# Mutating a nanobody against a Gongylonema pulchrum KH domain protein

Target, a KH_dom_type_1 domain-containing protein: MGLLPSGGFLFKTSLNLVRRILSPGSKLLKLIGEDVKFEITCGFNGRIWIKGLNIRETIAVYRIIRDSEFIAEPDIPILVDKQIRQLRGFPVDNEMNI

Starting nanobody (VHH): QVQLVESGGGLVQAGDSLRLSCAASGRTDSLYYMAWFRQAPGKEREFVAAIDWDDGSTYYADSVRGRFTISKDNAKNTVNLRMNSLKSEDTAIYYCAASGLKITIRRFRPDLFSYWGQGTQVTVSS

Modelled complex:
């Protein structure tokens, strides 16, 4: 899956992730939407389509959703903040293993 | 960041009309939806109406359809809620809310909205 000619990015993931991100207890989509304007469609078969304002933001949203699957809910804000800072070019913690 | 400020609440009689306004400031180009929710004492916050910021499509809860009208003023970055034929059941704190998220499930759950105003009281007597 990947970028579509009609726009947006399509990928497949587990039904567990789809059910989790649509759950009322999940903060993932709301937190992403605070910094990135985006559209999302989730299918019953685990297919997810996303579209931001540009390719770079669309890929960032994809990475956040993909990486969230096994992250505990209290740690979701940390994941989102880190990925958004990388998208915007800000240094995260400057703890690189240089 | 988006800031929302509601105005226009008050005390009215059943059958009256009232107009609420919500002024948005900050990164308003990041929004897909602006909406009104309400919360009566002892009840959960419930959806009232929403407007798509880009295409102007409007959405209403069944309890207010035909009586309430949501509209936007792009020049002022405001959203208005015209409430006609008010009933005692409409008494609540009314909240303006906004989101940068568009999801194919059309329900407007409060937990999907990132930005909220402080609320304005509407009281319908009689």
């Amino acid at each position: 899956m990947g970028l579509l000619p009609s726009g947006g990015f399509l990928f497949k993931t587990s039904l567990n992730l789809v059910r989790r991100i649509l759950s009322p207890g999940s903060k993932l989509l709301k937190l992403i939407g605070e910094d990135v304007k985006f559209e999302i469609t989730c299918g019953f078969n685990g297919r997810i389509w996303i579209k931001g304002l540009n390719i770079r933001e669309t890929i960032a949203v994809y990475r956040i959703i993909r990486d969230s699957e096994f992250i505990a809910e209290p740690d979701i804000p940390i994941l989102v903040d880190k990925q958004i800072r990388q998208l915007r070019g800000f240094p995260v913690d400057n703890e690189m293993n240089i | 960041q988006v800031q929302l400020v509601e105005s226009g609440g008050g005390l009215v009689q059943a059958g009256d009309s009232l107009r609420l306004s919500c002024a948005a400031s900050g990164r308003t180009d990041s929004l897909y939806y602006m909406a009104w929710f309400r919360q009566a004492p002892g009840k959960e916050r419930e959806f009232v109406a929403a407007i798509d910021w880009d295409d102007g499509s409007t959405y209403y809860a069944d309890s207010v359809r035909g009586r309430f009208t949501i509209s936007k003023d792009n020049a002022k970055n405001t959203v208005n809620l015209r409430m006609n034929s008010l009933k005692s059941e409409d008494t609540a704190i009314y909240y303006c809310a906004a989101s940068g998220l568009k999801i194919t499930i059309r329900r407007f759950r409060p937990d999907l909205f990132s930005y909220w105003g402080q609320g304005t009281q509407v009281t319908v007597s009689s």

The target site combines a strand (K37 to T41), helical residues including L22, L29, K30, E34 and D35, and a loop carrying P24. The nanobody's CDR3 pairs with that strand through backbone hydrogen bonds from G100 and K102, while CDR1 and CDR2 meet target K37.

Numbering is sequential along each chain, with no antibody scheme, and mutated residues always belong to the binder. The structures are models, so every binding effect described is a prediction, not a measurement.

## Round 1: S30->R

S30 in CDR1 only grazes target K37. With arginine there, the modelled interface improves, and this becomes the current lead. R30 hydrogen-bonds to the target's D35 backbone, and binder Y115 gains contact with E34. The longer reach probably outweighs the nearby positive charge of target R88.

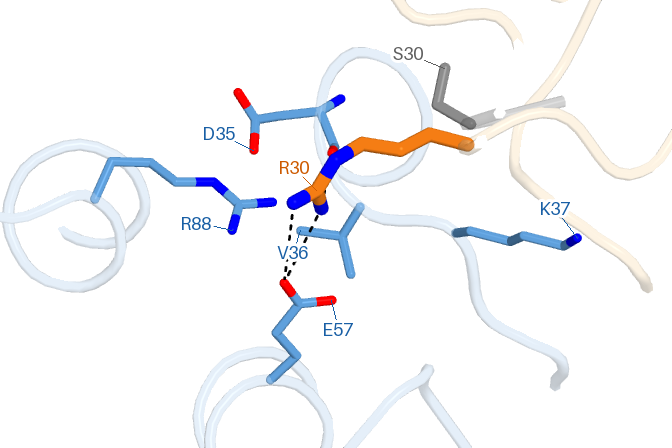
S30->R near target D35, K37 and R88, with the old side chain gray, the new one orange and target residues blue. In every panel, a dashed line is a polar contact in that particular model; some don't hold up in repeat predictions, and the text doesn't count them.

## Round 2: S99->M/L101->V/I103->V

In CDR3, S99 has no regular partner, L101 rests against target L29 and F38, and I103 against I40. The set is predicted to be tolerated, without displacing the lead. M99 finds no partner, and the valines keep F38 and I40 but miss L29. A new salt bridge from binder R27 to D35 may offset the lost packing.

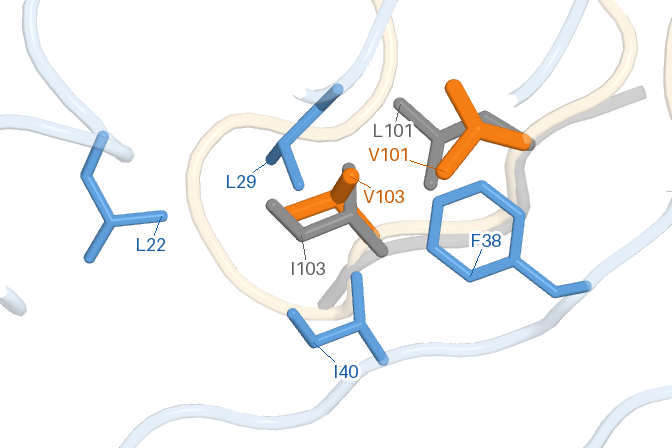
L101->V/I103->V beside target L29, F38 and I40.

## Round 3: R30->G/L31->T/Y115->N

R30 bonds to the target's D35 backbone, L31 uses its own backbone to bond to K37, and Y115 lies against E34, bonding to its backbone. The variant underperforms badly in silico. T31 keeps its bond, but G30 loses D35 and N115 leaves the target. Losing both holds on this acidic stretch is the likely cost.

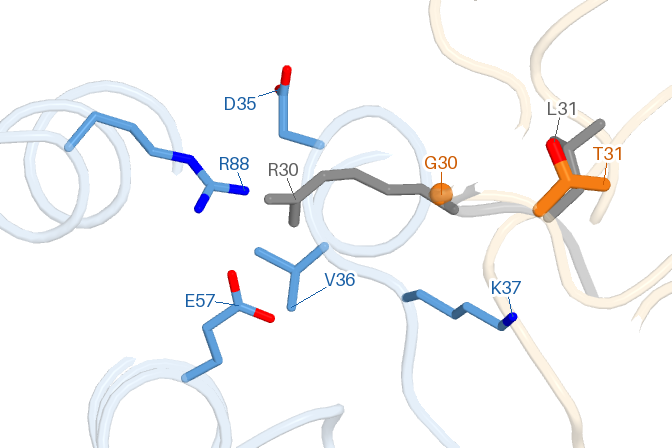
R30->G/L31->T near target D35, V36 and K37.

## Round 4: L31->M/Y32->G/S114->R

L31 bonds to target K37, Y32 covers K37, F38 and E39, and S114 touches E34 while bonding to the K30 backbone. A much weaker binder is expected. No reliable pose emerges, so explanations are tentative: glycine removes the aromatic cover, and arginine may crowd the helix.

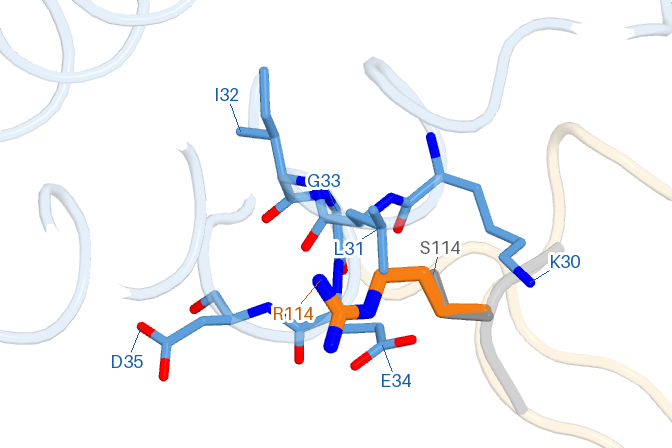
S114->R near target K30 and E34, with the variant laid onto the earlier design's pose.

## Round 5: R30->N/D54->N/S114->W

R30 and S114 bond to the target backbone at D35 and K30, and D54 in CDR2 forms a salt bridge with K37. The modelled interface deteriorates sharply, leaving the binder's placement uncertain. Asparagine cannot supply D54's charge and tryptophan may be too bulky, but their effects cannot be separated.

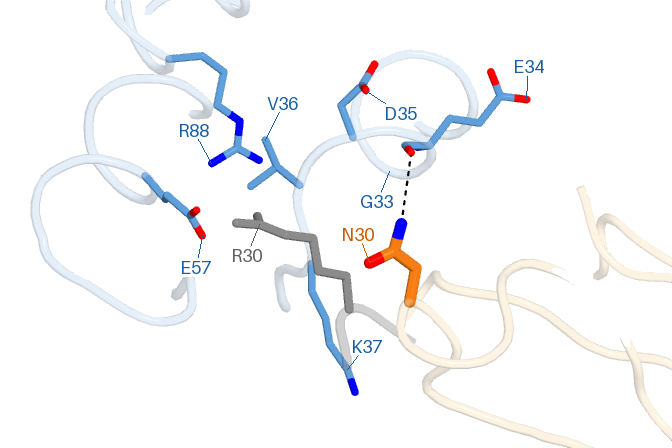
R30->N near target D35, K37 and R88.

## Round 6: I103->V

I103 sits against target I40. Removing one methyl group is predicted to be damaging. V103 still meets I40, and binder T104 gains hydrogen bonds to I40 and T41, while Y115 stops resting on E34. Looser packing may be responsible, though the contacts do not clearly explain the result.

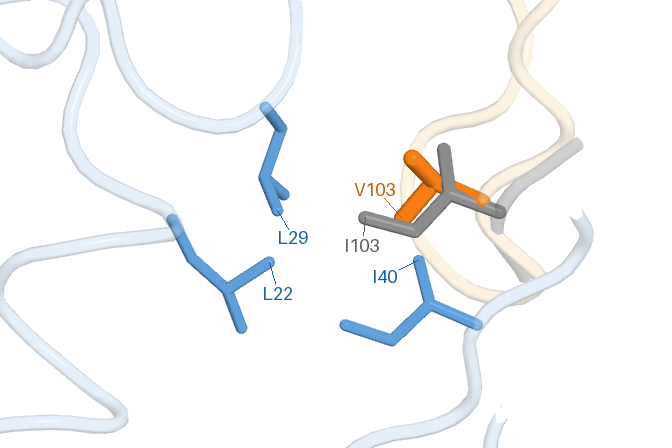
I103->V among target L22, L29 and I40.

## Round 7: L31->M/Y32->R/I103->V

L31 and Y32 hold the target strand around K37, and I103 meets it at I40. This combination falls far behind the lead in silico and yields no trustworthy pose. The drop exceeds that of I103->V alone, implicating the CDR1 pair, perhaps through an arginine placed beside target K37.

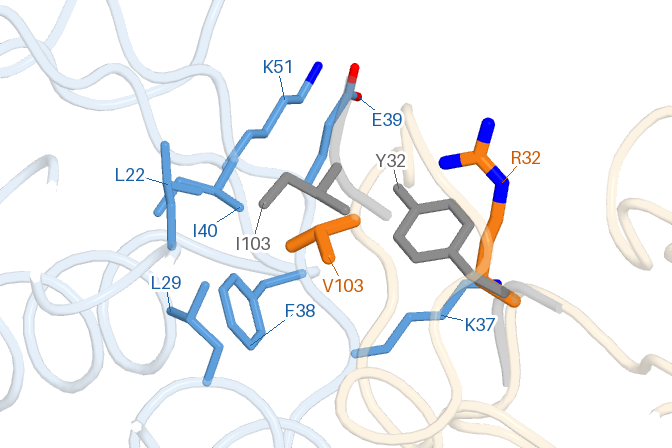
Y32->R/I103->V near target K37, E39 and I40, with the variant overlaid on the earlier design's pose.

## Round 8: L101->V/I103->V/R106->L

L101 contacts target L29 and F38, I103 contacts I40, and R106 just brushes L22. The result is expected to be a stronger binder and becomes the current lead. L106 settles against L22, the valines retain F38 and I40, and binder T104 extends the strand pairing at I40.

Both valines appeared in round 2 without a gain, so a hydrophobic partner for L22 is the plausible difference. That round also changed S99, however, so leucine's effect is not isolated.

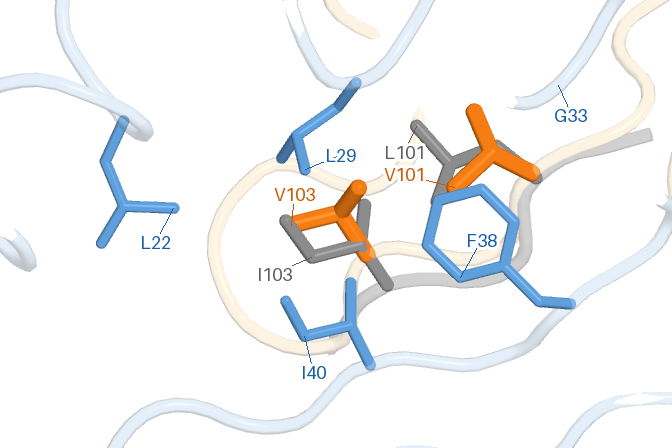
L101->V/I103->V beside target L29, F38 and I40.

## Round 9: Y32->I/R109->Y/S114->F

Y32 covers the target strand, R109 bonds to the L22 backbone and leans on P24, and S114 now hydrogen-bonds to both K30 and E34. The mutations are predicted to be severely damaging, and no dependable pose results. Replacing polar anchors with bulky rings could be why.

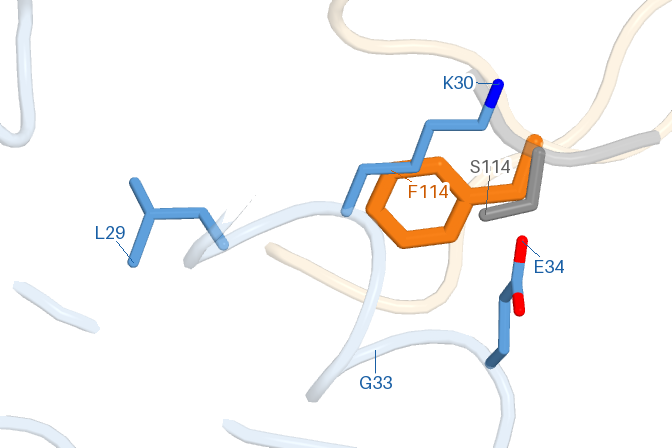
S114->F near target K30, G33 and E34.

## Round 10: Y32->T

Y32 spreads across target K37, F38 and E39. The modelled interface holds roughly level, and the lead stays. T32 touches only K37, so the ring appears dispensable here. That cautions against blaming its loss alone for rounds 4, 7 and 9.

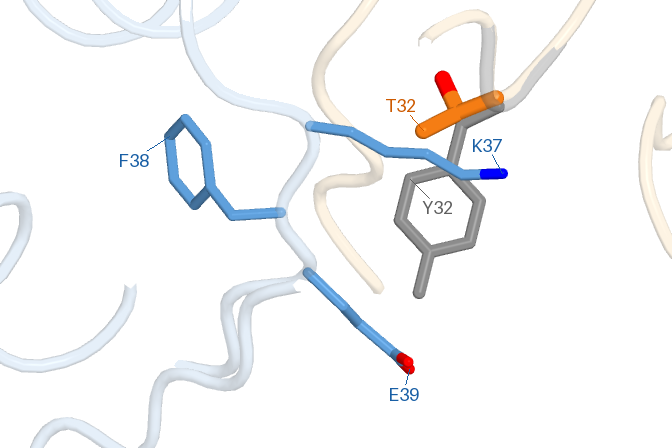
Y32->T beside target K37, F38 and E39.

## Round 11: K102->T/R109->K/S114->L

K102 pairs with the target strand and forms a salt bridge to E39, R109 holds L22 and P24, and S114 bonds to K30 and E34. In silico, the variant underperforms by a wide margin. T102 keeps the pairing but loses the bridge, L114 packs without hydrogen bonding, and K109 has no lasting contact. Positive charge alone apparently cannot preserve arginine's contacts at 109.

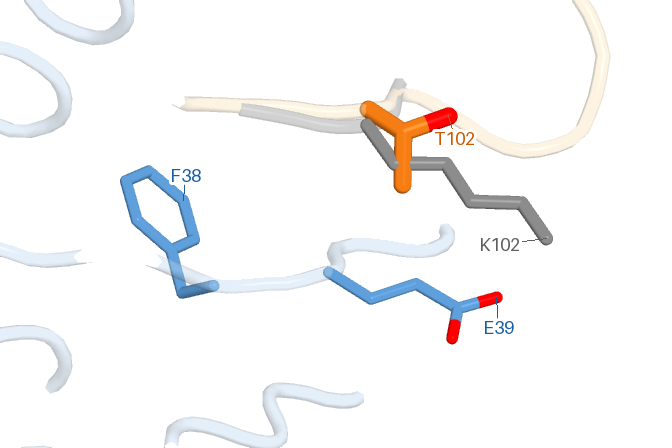
K102->T beside target F38 and E39.

## Round 12: V101->Y/K102->N/R109->Y

V101 touches target F38, K102 bridges to E39, and R109 grips L22 and P24. The expected result is a far weaker binder, with no convincing docked arrangement. Tyrosine may overfill the space at 101, while the other mutations remove polar anchors.

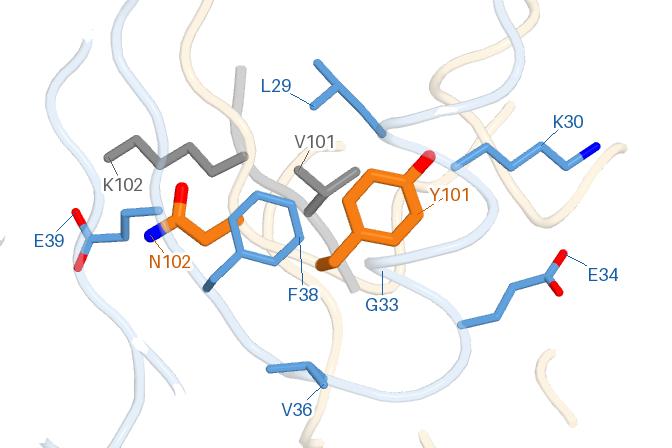
V101->Y/K102->N near target L29, F38 and E39.

## Round 13: I105->F

I105 in CDR3 lies against target C42. Phenylalanine is predicted to be tolerated, and the lead is unchanged. The ring contacts T41 instead, apparently trading one peripheral contact for another.

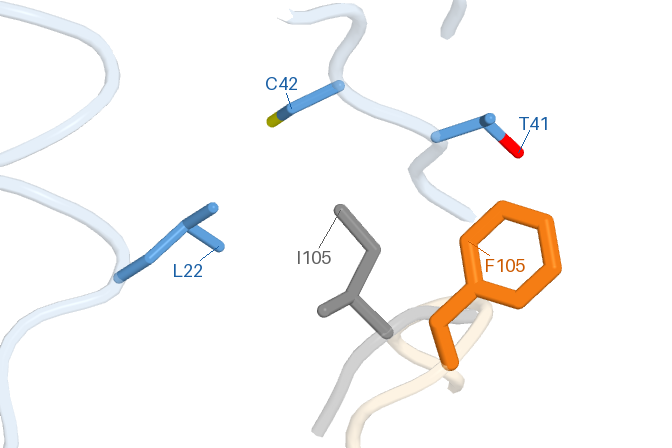
I105->F near target T41 and C42.

## Round 14: R109->Y

R109 hydrogen-bonds to the target's L22 backbone and rests on P24. With this single mutation, the modelled interface deteriorates greatly. Y109 keeps neither contact, and a new bond from binder D111 to the G25 backbone does not compensate. Arginine's long reach and hydrogen-bond donors seem to matter, and this mutation could explain much of rounds 9 and 12.

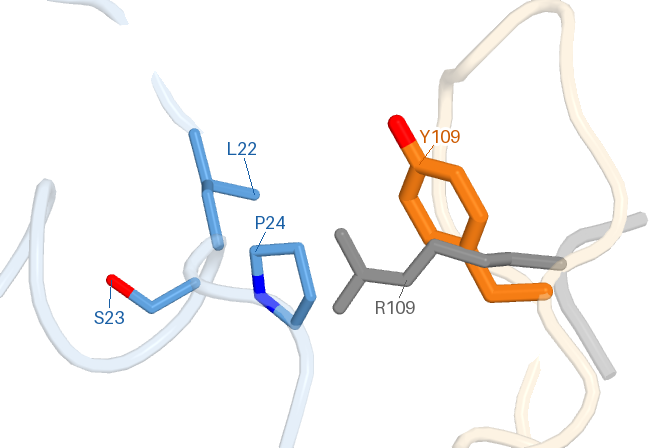
R109->Y beside target L22, S23 and P24.

## Round 15: K102->G/L106->G/R109->Y

K102 bridges to target E39, while L106 and R109 both engage L22. The trio is predicted to be heavily damaging. G102 retains only the backbone pairing, G106 leaves the target, and Y109 reaches P24 without bonding to L22. Since R109->Y is so costly alone, the glycines' share is unknown.

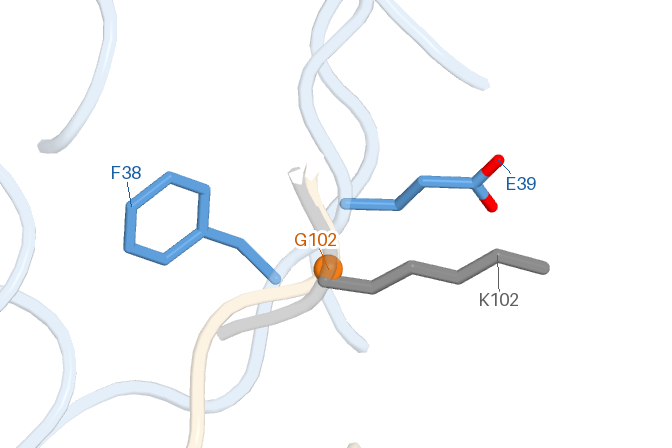
K102->G beside target F38 and E39.

## Round 16: Y32->S/V101->A/V103->A

Y32 and V101 share target F38, and V103 meets I40. The smaller side chains substantially underperform in silico. The binder shifts: A101 still touches F38, but S32 and A103 only skim the strand. Together they probably leave too little bulk to seat the loops.

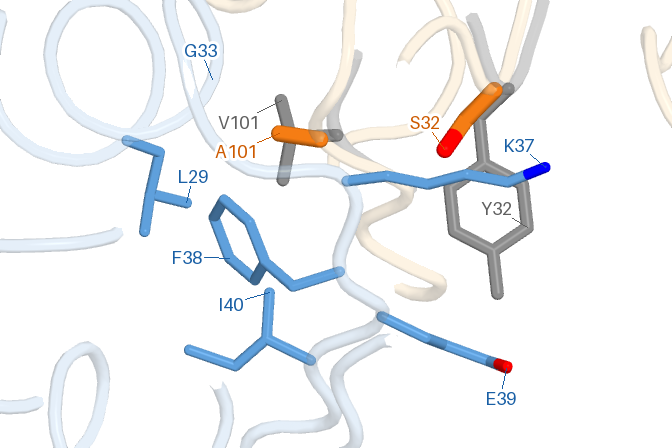
Y32->S/V101->A near target K37, F38 and I40.

## Round 17: M34->V/I105->G/R107->E

M34 in CDR1 and R107 in CDR3 have no consistent target partner, and I105 touches C42. The combination is predicted to be advantageous and becomes the current lead. None of the new residues keeps a target contact, though binder Y32 gains a hydrogen bond to E39. Loop shape or overall charge may help, but the contacts leave the gain largely unexplained.

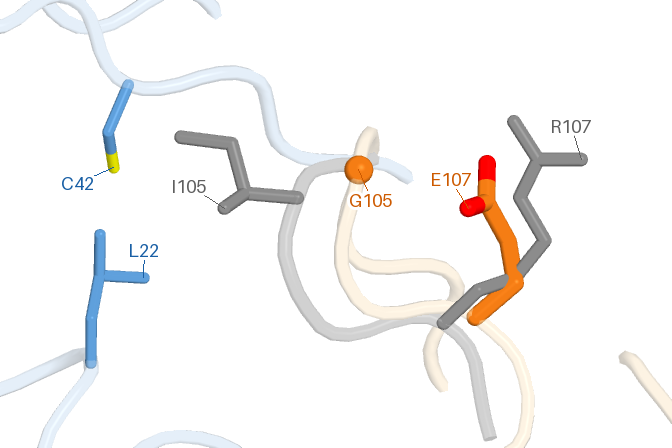
I105->G/R107->E near target L22 and C42.

## Round 18: R30->Y/Y32->R/K102->N

R30 bonds to the target's D35 backbone, and both Y32 and K102 engage E39. This variant is expected to be a considerably weaker binder. Y30 touches D35 without the hydrogen bond, and N102 keeps the strand pairing but loses the salt bridge. R32 forms its own bridge to E39, which apparently cannot cover those losses.

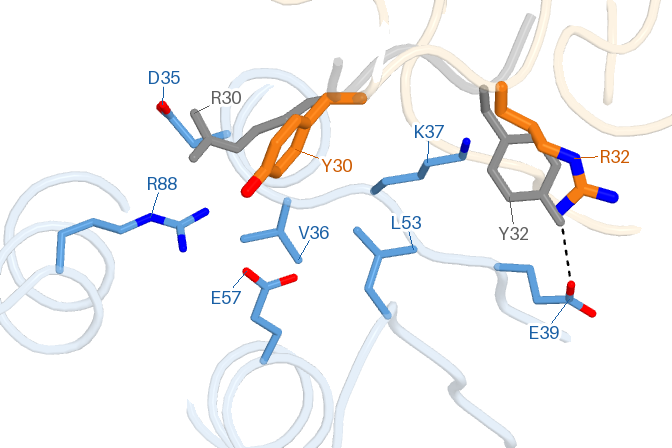
R30->Y/Y32->R near target D35, K37 and E39.

## What this target wants

The best design is the round 17 lead, predicted to be a much stronger binder than the start, with a confidently modelled interface. It carries S30->R/M34->V/L101->V/I103->V/I105->G/R106->L/R107->E.

Final sequence: QVQLVESGGGLVQAGDSLRLSCAASGRTDRLYYVAWFRQAPGKEREFVAAIDWDDGSTYYADSVRGRFTISKDNAKNTVNLRMNSLKSEDTAIYYCAASGVKVTGLEFRPDLFSYWGQGTQVTVSS

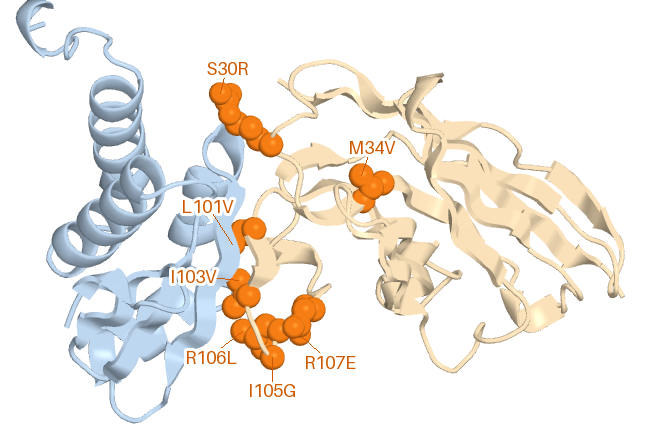
The final complex, with the target pale blue, the binder pale orange and side chains that differ from the start as orange spheres.

The predictions favor a CDR3 whose backbone, at G100, K102 and T104, pairs with target F38 and I40. Around it, they favor medium aliphatic side chains at binder 101, 103 and 106, facing target F38, L29, I40 and L22. Valine at 103 depends on context, having lost ground alone.

The best-supported polar anchors are binder R109 and R30, which reach the target backbone at L22 and D35 and were each tested singly. Binder D54, K102, S114 and Y115 also look worth keeping for their bonds to target K37, E39, K30 and E34, although they were only changed in combinations. Position 32 accepts tyrosine or threonine, and 105 appears permissive.

The models argue against tyrosine at 109 and, less directly, against bulky residues at 114, loss of the charge at 102, and shrinking 32, 101 and 103 together.